Designing a Minibinder for a Solanaceae Copia-like Protein

The target was a retrotransposon Copia-like N-terminal domain-containing protein from the Solanaceae, possibly a single domain of it.

Target sequence: MTIGNITSPSDVTLVDDKGNSSSSRPTAFHPDDYTHPCHPLYVHPSDVLGASLVYTPFDGTSYGSWHRNILIALSMRNKLNFINGTTKNPYVGSPVVRQWQRCNDLVISWLTNSLTKEISRSVEYSELAKDIWHELEERWYG

Starting minibinder, 86 residues: SKNKGGKFTPKELKENIKLIKEIMNLYRELYALKMKNKKEPPSEEEKKENDEKFEKLEKLLKKLTVPDAEFQVKELKKMVAELKAM

In silico complex, binder last:
């Protein structure tokens, strides 16, 4: 899997800095069809609001272990893009804007339920998952 | 300070995420085919493609070892088993 670069119009899979979104596509689907399982905005039936991504909520200690767990969990759900800045809120008239917002809200819910109440309250007014992630990194990374 | 002892490496994390992405790409392709096959019986070519993708998926899953994320690996194995039973 390549990273970093926007693919051609015929391929919705992100590619990295080489830009080799080849002809080998997993399954063809319309870019607006977020009900297709390969779509970046697809929400699998097991992806439920309010779930926690970790066994023990982050309480301000052991950030490295918590951080790794979150990255793995979001990778499994194809939602890592919502915290690393590679996806943006679509314009208001976009056919996928509501689905994007649904995905963003899911990630926010998962992140906040992976934090203790004290830490969750400090980020509860954020409307973007990436802003929550950035705040946590500012406070505890390094 | 002296933070390197006992910590996992950024390289190991990157490799695990890459493996998980490859596993999940195959999972999603197979899930899409299973959904399609509920409406239309698979062709012999699709059956062969499905079998090859499942074999590859299972091999990749055996490689996956993610300390501190054993819950996630268990969930993933359950998802794959459910997909195969579809």
């Amino acid at each position: 899997m390549t990273i970093g670069n926007i693919t051609s119009p015929s391929d919705v899979t992100l590619v990295d800095d080489k830009g080799n979104s080849s002809s080998s596509r997993p399954t063809a689907f319309h870019p607006d069809d977020y009900t297709h399982p390969c779509h970046p905005l697809y929400v699998h039936p097991s992806d439920v609001l309010g779930a926690s991504l970790v066994y023990t909520p982050f309480d301000g200690t052991s950030y490295g272990s918590w951080h790794r767990n979150i990255l793995i969990a979001l990778s499994m759900r194809n939602k890592l893009n919502f915290i690393n800045g590679t996806t943006k809120n679509p314009y208001v008239g976009s056919p996928v804007v509501r689905q994007w917002q649904r995905c963003n809200d899911l990630v926010i819910s998962w992140l906040t339920n992976s934090l203790t109440k004290e830490i969750s309250r400090s980020v509860e007014y954020s409307e973007l998952a990436k802003d929550i992630w950035h705040e946590l990194e500012e406070r505890w990374y390094g | 300070s002296k933070n390197k002892g006992g910590k996992f490496t950024p390289k190991e994390l990157k490799e695990n995420i890459k493996l998980i992405k490859e596993i999940m790409n195959l999972y999603r392709e197979l899930y899409a085919l299973k959904m399609k096959n509920k409406k239309e019986p698979p062709s012999e070519e699709e059956k062969k493609e499905n079998d090859e993708k499942f074999e590859k998926l299972e091999k990749l899953l055996k490689k996956l070892t993610v300390p501190d994320a054993e819950f996630q690996v268990k969930e993933l194995k359950k998802m794959v088993a459910e997909l195969k039973a579809m």

The site on the target combined a helical face, bearing Arg68, Asn69, Ile72 and Met76, with loops bearing Pro37, Tyr42 and His44. The binder's first helix spanned both, while its third helix and the preceding loop met the helical face.

All structures and binding outcomes here were predicted by computer, not measured. Residues belong to the binder unless identified as the target's.

Round one made the replacements Phe8→Met and Gln72→His, and predicted affinity increased. Met8, in a loop, stayed against target Arg68 but left target Gly64. In the third helix, His72 kept glutamine's contacts, including a hydrogen bond to the backbone of target Leu53, and also nestled against that leucine. The ring may have fitted more snugly, though neither change was tested alone. Both were carried forward.

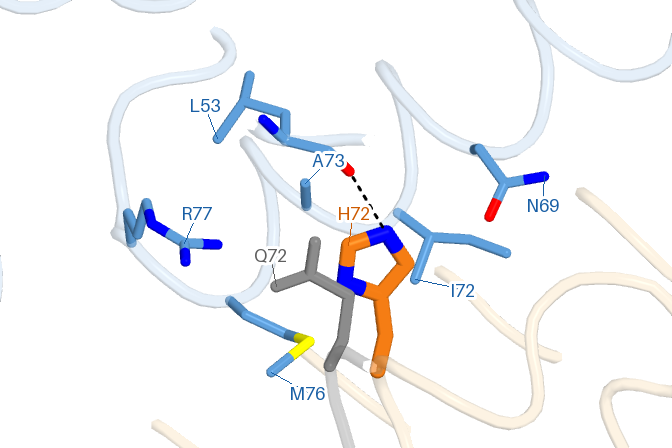
Gln72→His, with the old side chain gray, the new one orange, and target residues including Leu53, Ile72 and Met76 blue. Throughout, dashed lines are the polar contacts of just the one model drawn; the text goes by what most predictions agree on, which may be fewer bonds.

Round two tried Leu13→Lys and Ala69→Gly, and predicted affinity fell sharply. Both positions lost their nonpolar contact with target Ile72, and the lysine brought a positive charge near target Arg68. The binder shifted, breaking Asp68's backbone hydrogen bond to target Asn69. Repulsion and lost packing probably both contributed, and the pair was dropped.

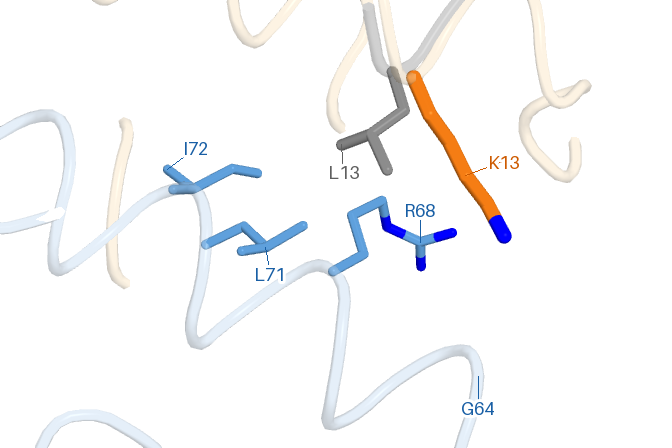
Leu13→Lys beside target Arg68, Leu71 and Ile72.

With Ile17→His and Ile20→Phe in round three, the model found binding far less likely. In the first helix, Ile20 had rested on target Ile72, Ser75 and Met76. Phenylalanine missed the methionine, while His17 found no lasting partner. The binder moved and Leu13 left target Ile72, suggesting that the rings fitted this face poorly. Both isoleucines stayed.

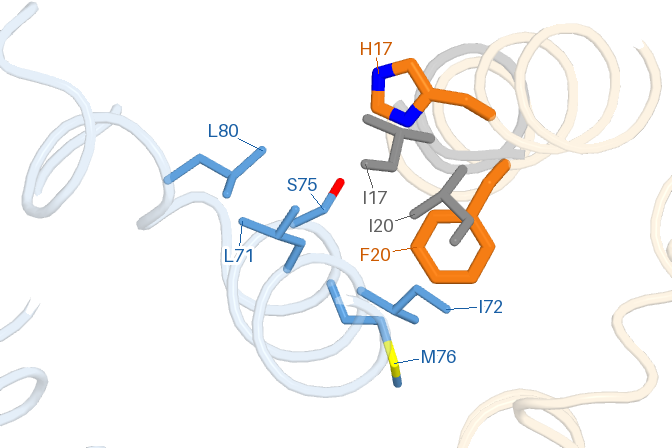
Ile17→His and Ile20→Phe near target Leu71, Ile72, Ser75 and Met76.

Round four paired Ile17→Tyr with Asp68→Glu, for a large decrease in predicted affinity. Locally, little looked amiss: tyrosine lay against target Leu71 and Ile72, and glutamate preserved the salt bridge to target Arg68. But the binder shifted, separating Met8, Leu13 and Ile20 from target Arg68, Ile72 and Ser75, respectively. The larger side chains may have displaced their neighbors, and neither was kept.

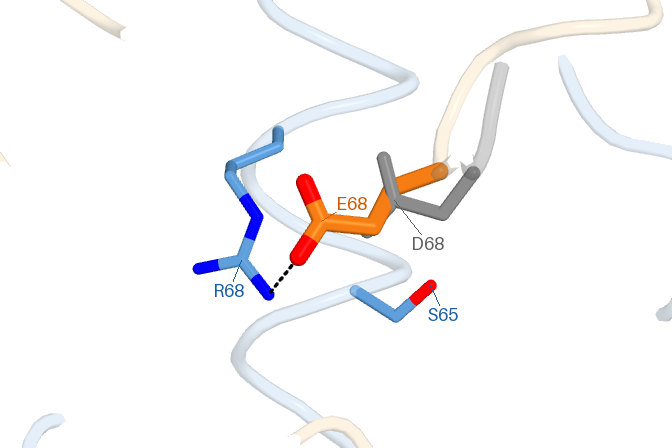
Asp68→Glu with target Ser65 and Arg68.

In round five, Lys7→Gln and Asp68→Val lowered predicted affinity. Both loop positions had engaged target Arg68. Glutamine now only grazed it, while valine lost the salt bridge and the backbone hydrogen bond to target Asn69. The repositioned binder gained a salt bridge from Glu75 to target Arg77, apparently too little compensation. The pair was set aside.

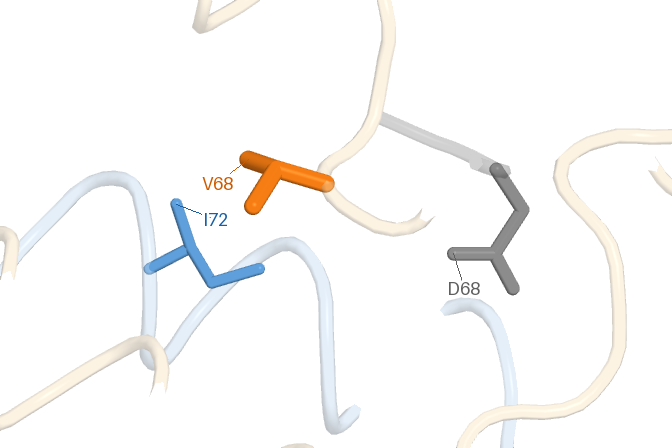
Asp68→Val near target Ile72, with the old binder overlaid on the new pose.

Round six brought Ile20→Arg and Tyr27→His, and the design was much less likely to bind, by the model. It could not be placed reliably on the target, so its contacts were unknown. Plausibly, arginine put a charge where target Ile72 and Met76 favored hydrocarbon, and histidine may not have reproduced tyrosine's hydrogen bond to target His44. Neither was retained.

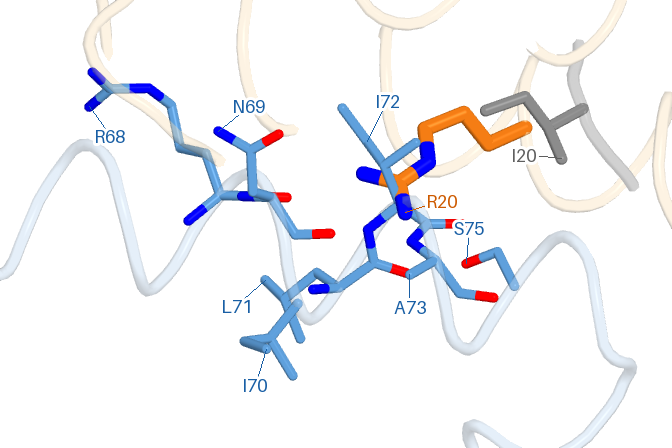
Ile20→Arg near target Leu71, Ile72 and Ser75, with the variant overlaid on the earlier design's pose.

Round seven made a single replacement, Tyr31→Leu, and predicted affinity rose. This first-helix position faced the target's loops. Tyrosine had leaned on target Pro37, and leucine reached target Tyr42 as well, suggesting that a compact, nonpolar side chain settled more easily by those rings. Leu31 joined the best design so far.

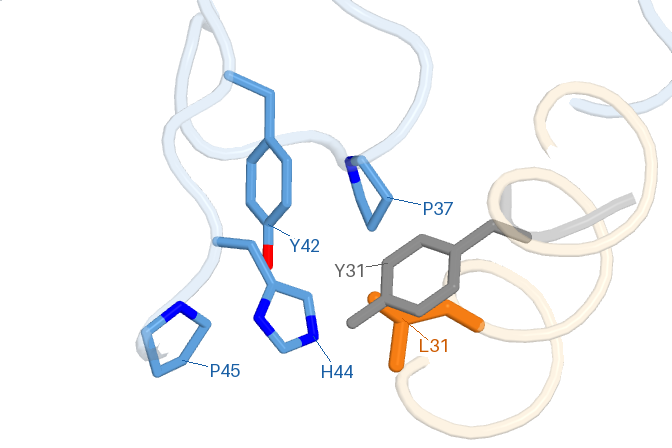
Tyr31→Leu beside target Pro37, Tyr42 and His44.

Round eight combined Leu31→Tyr with Met35→Glu, and predicted affinity dropped steeply. Restoring tyrosine gave up the contact with target Tyr42. One helical turn along, glutamate lost methionine's hold on target Pro37, and the binder shifted. A carboxylate was probably a poor partner for proline's nonpolar ring, although the reversal could explain part of the loss. Both were discarded.

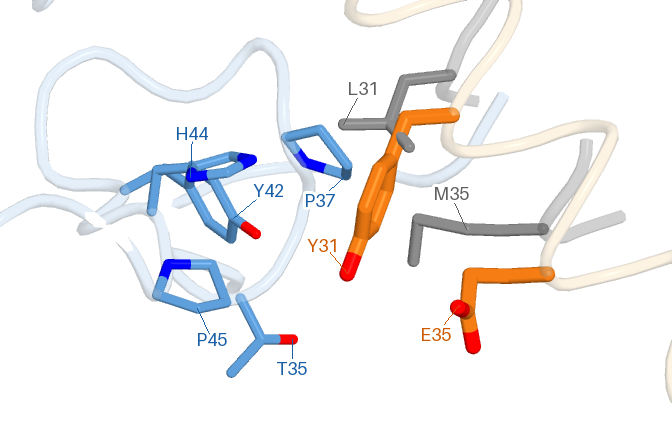
Leu31→Tyr and Met35→Glu around target Pro37 and Tyr42.

Lys7→Thr and Leu33→Phe, in round nine, left predicted affinity about the same. Threonine brushed target Arg68 as lysine had, and phenylalanine lost only a faint contact with target Thr27. Both positions seemed peripheral, and the best design so far stood.

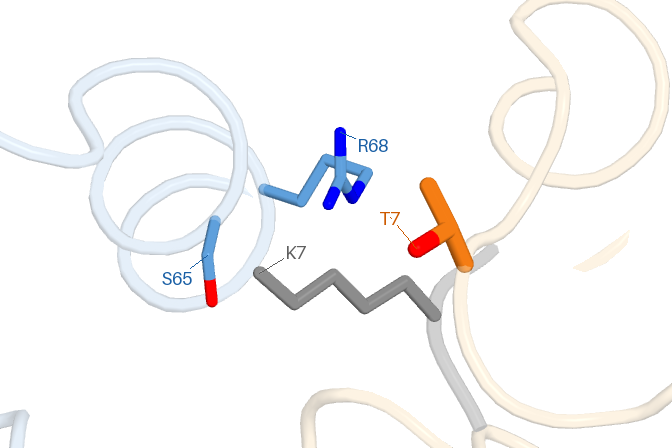
Lys7→Thr near target Ser65 and Arg68.

Round ten tested Glu29→Asn and Leu76→Phe, and the model rated binding about as likely as before. Asparagine, in the first helix, made only glancing contacts around target Pro26 and Cys38. Phenylalanine, in the third, still met target Met76. His72 left that methionine but gained hydrogen bonds to target Asn69 and Arg77, perhaps an even trade. Neither replacement was adopted.

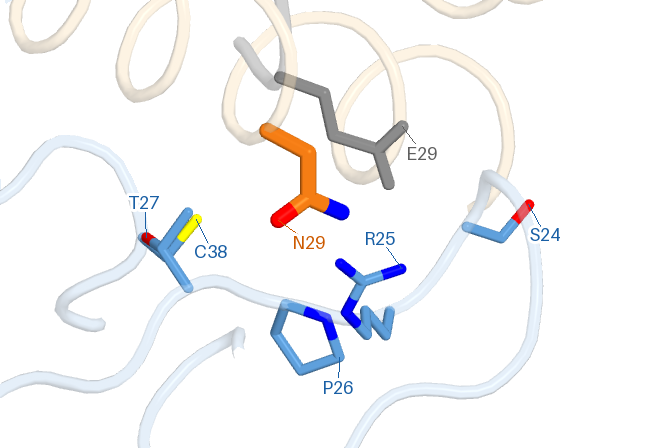
Glu29→Asn with target Ser24, Arg25, Pro26 and Cys38.

Round eleven introduced Leu31→Phe and Val66→Ser, which greatly decreased predicted affinity. Phenylalanine kept leucine's partners and added target His44. In the loop, however, serine lost valine's contact with target Ile72. Ala69 also left that residue, and His72 let go of target Leu53. This pointed to the small, polar serine, without clearing the phenylalanine, and both were dropped.

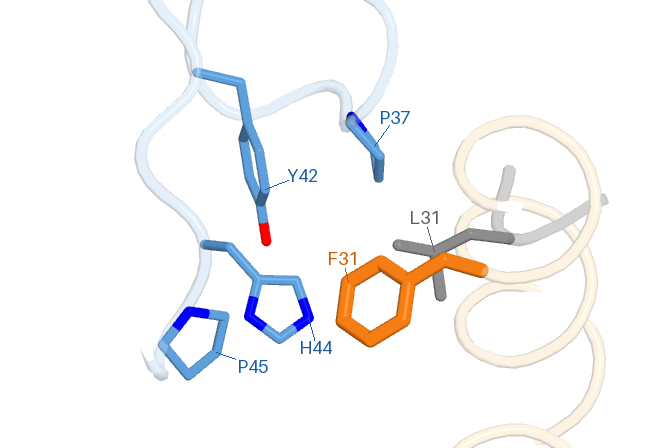
Leu31→Phe beside target Pro37, Tyr42 and His44.

After Leu31→Lys and Val73→Ile in round twelve, the design was less likely to bind, by the model. Lysine reached target Pro37 but not Tyr42, and Ile73, in the third helix, lost a marginal contact with target Met76. A charged tip may have suited the target's loops less well than leucine did. The pair went no further.

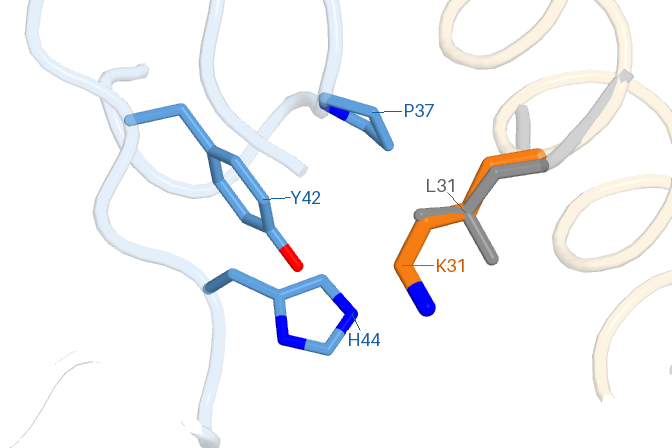
Leu31→Lys near target Pro37, Tyr42 and His44, with the old binder overlaid on the new pose.

Round thirteen tried Met35→Val and Leu64→Trp, and predicted affinity was far lower. Valine still touched target Pro37. Tryptophan, at a loop position that had only skimmed target Met76, now pressed on target Ile72. The binder shifted, and despite some new contacts, Leu13 and Ile20 both lost that isoleucine. The bulky ring may have crowded them out. Neither change was kept.

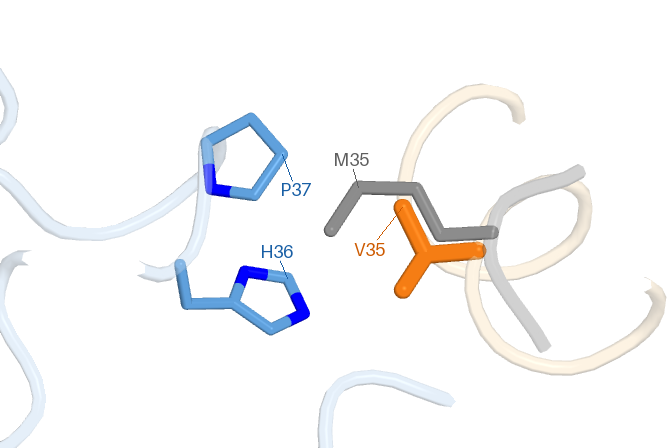
Met35→Val by target His36 and Pro37, with the old binder overlaid on the new pose.

In round fourteen came Ile20→Phe and Ala69→Ser, with a large fall in predicted affinity. Phenylalanine this time lost target Ser75. Serine gave up alanine's contact with target Ile72, and Val66 came away from it too. The pair was rejected. Both designs containing Phe20 had fared badly, hinting at a shape mismatch, though each carried another replacement.

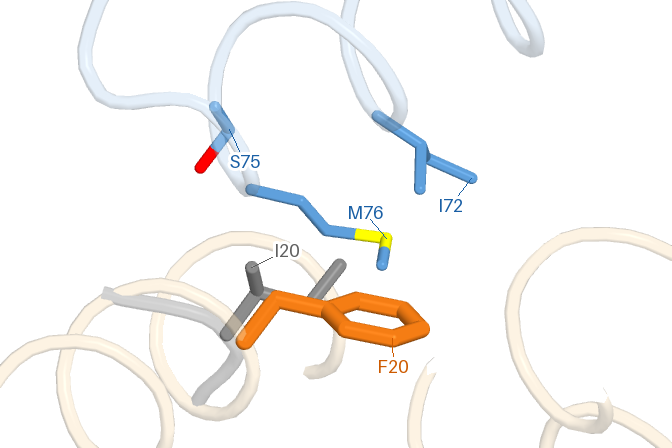
Ile20→Phe with target Ile72, Ser75 and Met76.

Round fifteen made Arg28→Tyr and Val66→Ile, and predicted affinity held roughly steady. In the first helix, tyrosine kept arginine's contacts with target Pro37 and Cys38, exchanging target Asn78 for Tyr42. Isoleucine covered target Ile72 as valine had. Similar packing probably explained the similar result, and neither was carried forward.

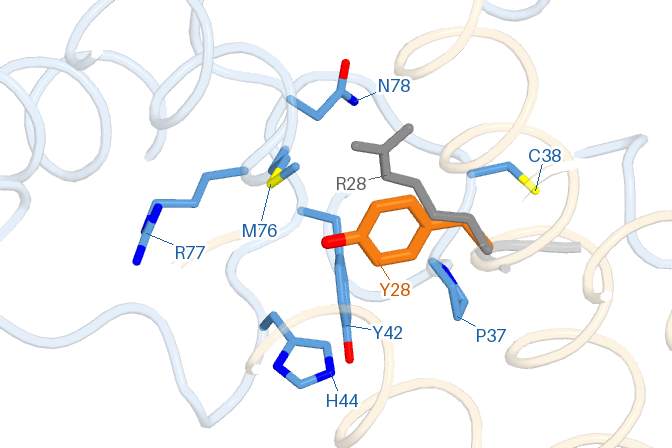
Arg28→Tyr among target Pro37, Cys38, Tyr42 and Asn78.

Glu29→Leu, alone in round sixteen, made little difference to predicted affinity. Glutamate had grazed target Cys38, and leucine merely grazed that residue and target Thr27. The position seemed too far out for a nonpolar side chain to bury much surface, and Glu29 remained.

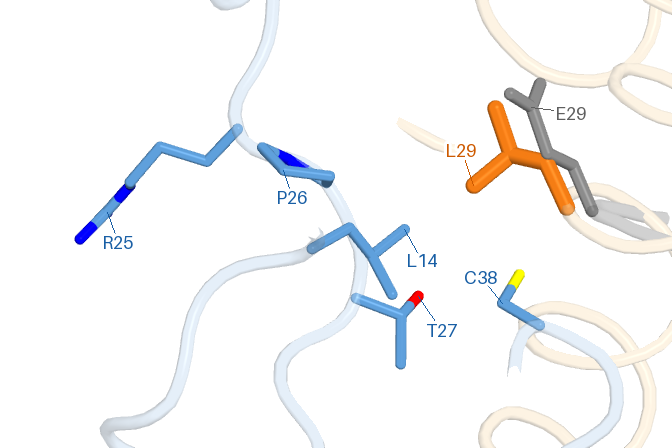
Glu29→Leu near target Pro26, Thr27 and Cys38.

Round seventeen reversed a first-helix charge with Lys21→Glu, and the modelled likelihood of binding was essentially unchanged. Either side chain made only slight contact with target Leu80, so charge there appeared unimportant. Lys7 came near the similarly charged target Arg68, without evident cost. Lys21 stayed.

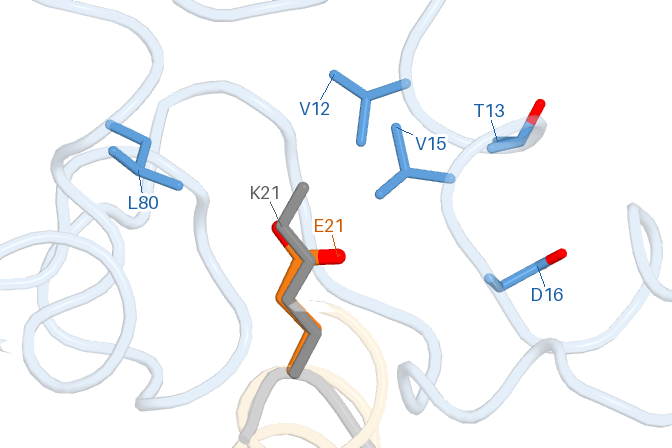
Lys21→Glu with target Val15, Asp16 and Leu80.

Round eighteen paired Val66→Leu with Leu76→Ile, and predicted affinity increased. The positions kept their respective partners, target Ile72 and Met76. Around them, Arg28 gained a hydrogen bond to the backbone of target Met76, Glu75 settled against that methionine, and His72 formed a hydrogen bond to target Asn69. Meanwhile, Ala69 left target Ile72 and His72 stopped resting on target Leu53. The reshaped side chains may have seated their neighbors better overall, but neither could be credited alone. Both were kept.

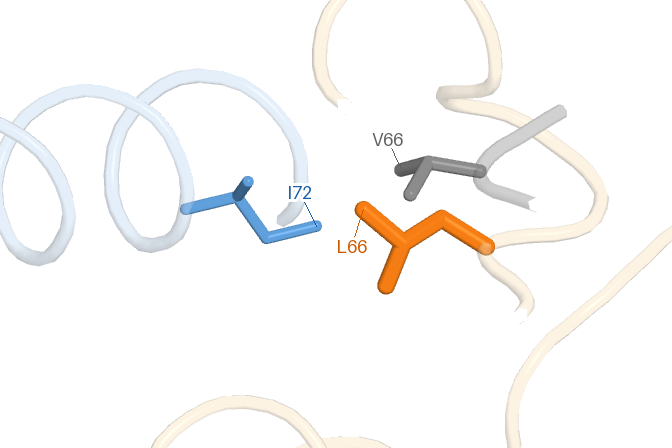
Val66→Leu beside target Ile72.

That gave the best design overall, carrying Phe8→Met, Tyr31→Leu, Val66→Leu, Gln72→His and Leu76→Ile. Its predicted affinity was far above the starting design's, and its interface was modelled with confidence.

Final sequence: SKNKGGKMTPKELKENIKLIKEIMNLYRELLALKMKNKKEPPSEEEKKENDEKFEKLEKLLKKLTLPDAEFHVKEIKKMVAELKAM

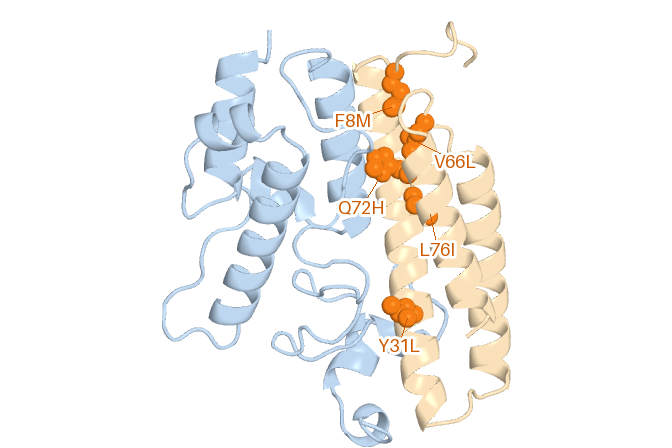
The final complex, with the target pale blue, the binder pale orange, and side chains that differ from the start as orange spheres.

So what did this target want from a binder? The predictions favored nonpolar, aliphatic side chains over target Ile72 and Met76, supplied by Leu13, Ile20, Met24, Leu66 and Ile76, with Ile17 beside target Leu71. At target Pro37 they favored a nonpolar patch of Leu31, Ala32 and Met35, where leucine in place of tyrosine was the only gain traced to a single replacement. Polar contacts framed this packing: salt bridges from Asp68 and Glu75 to target Arg68 and Arg77, and hydrogen bonds from Tyr27, His72 and Arg28 to target His44, Asn69 and the backbone of Met76, respectively.

Positions 21 and 29 tolerated the changes tried. The warnings were less certain, since they came from paired replacements, but the predictions argued against charges at 13, 20, 31 or 35, rings at 17, 20 or 64, serine at 66, glycine or serine at 69, and giving up the aspartate at 68. Above all, they favored modest changes of shape that kept the first helix seated on target Ile72.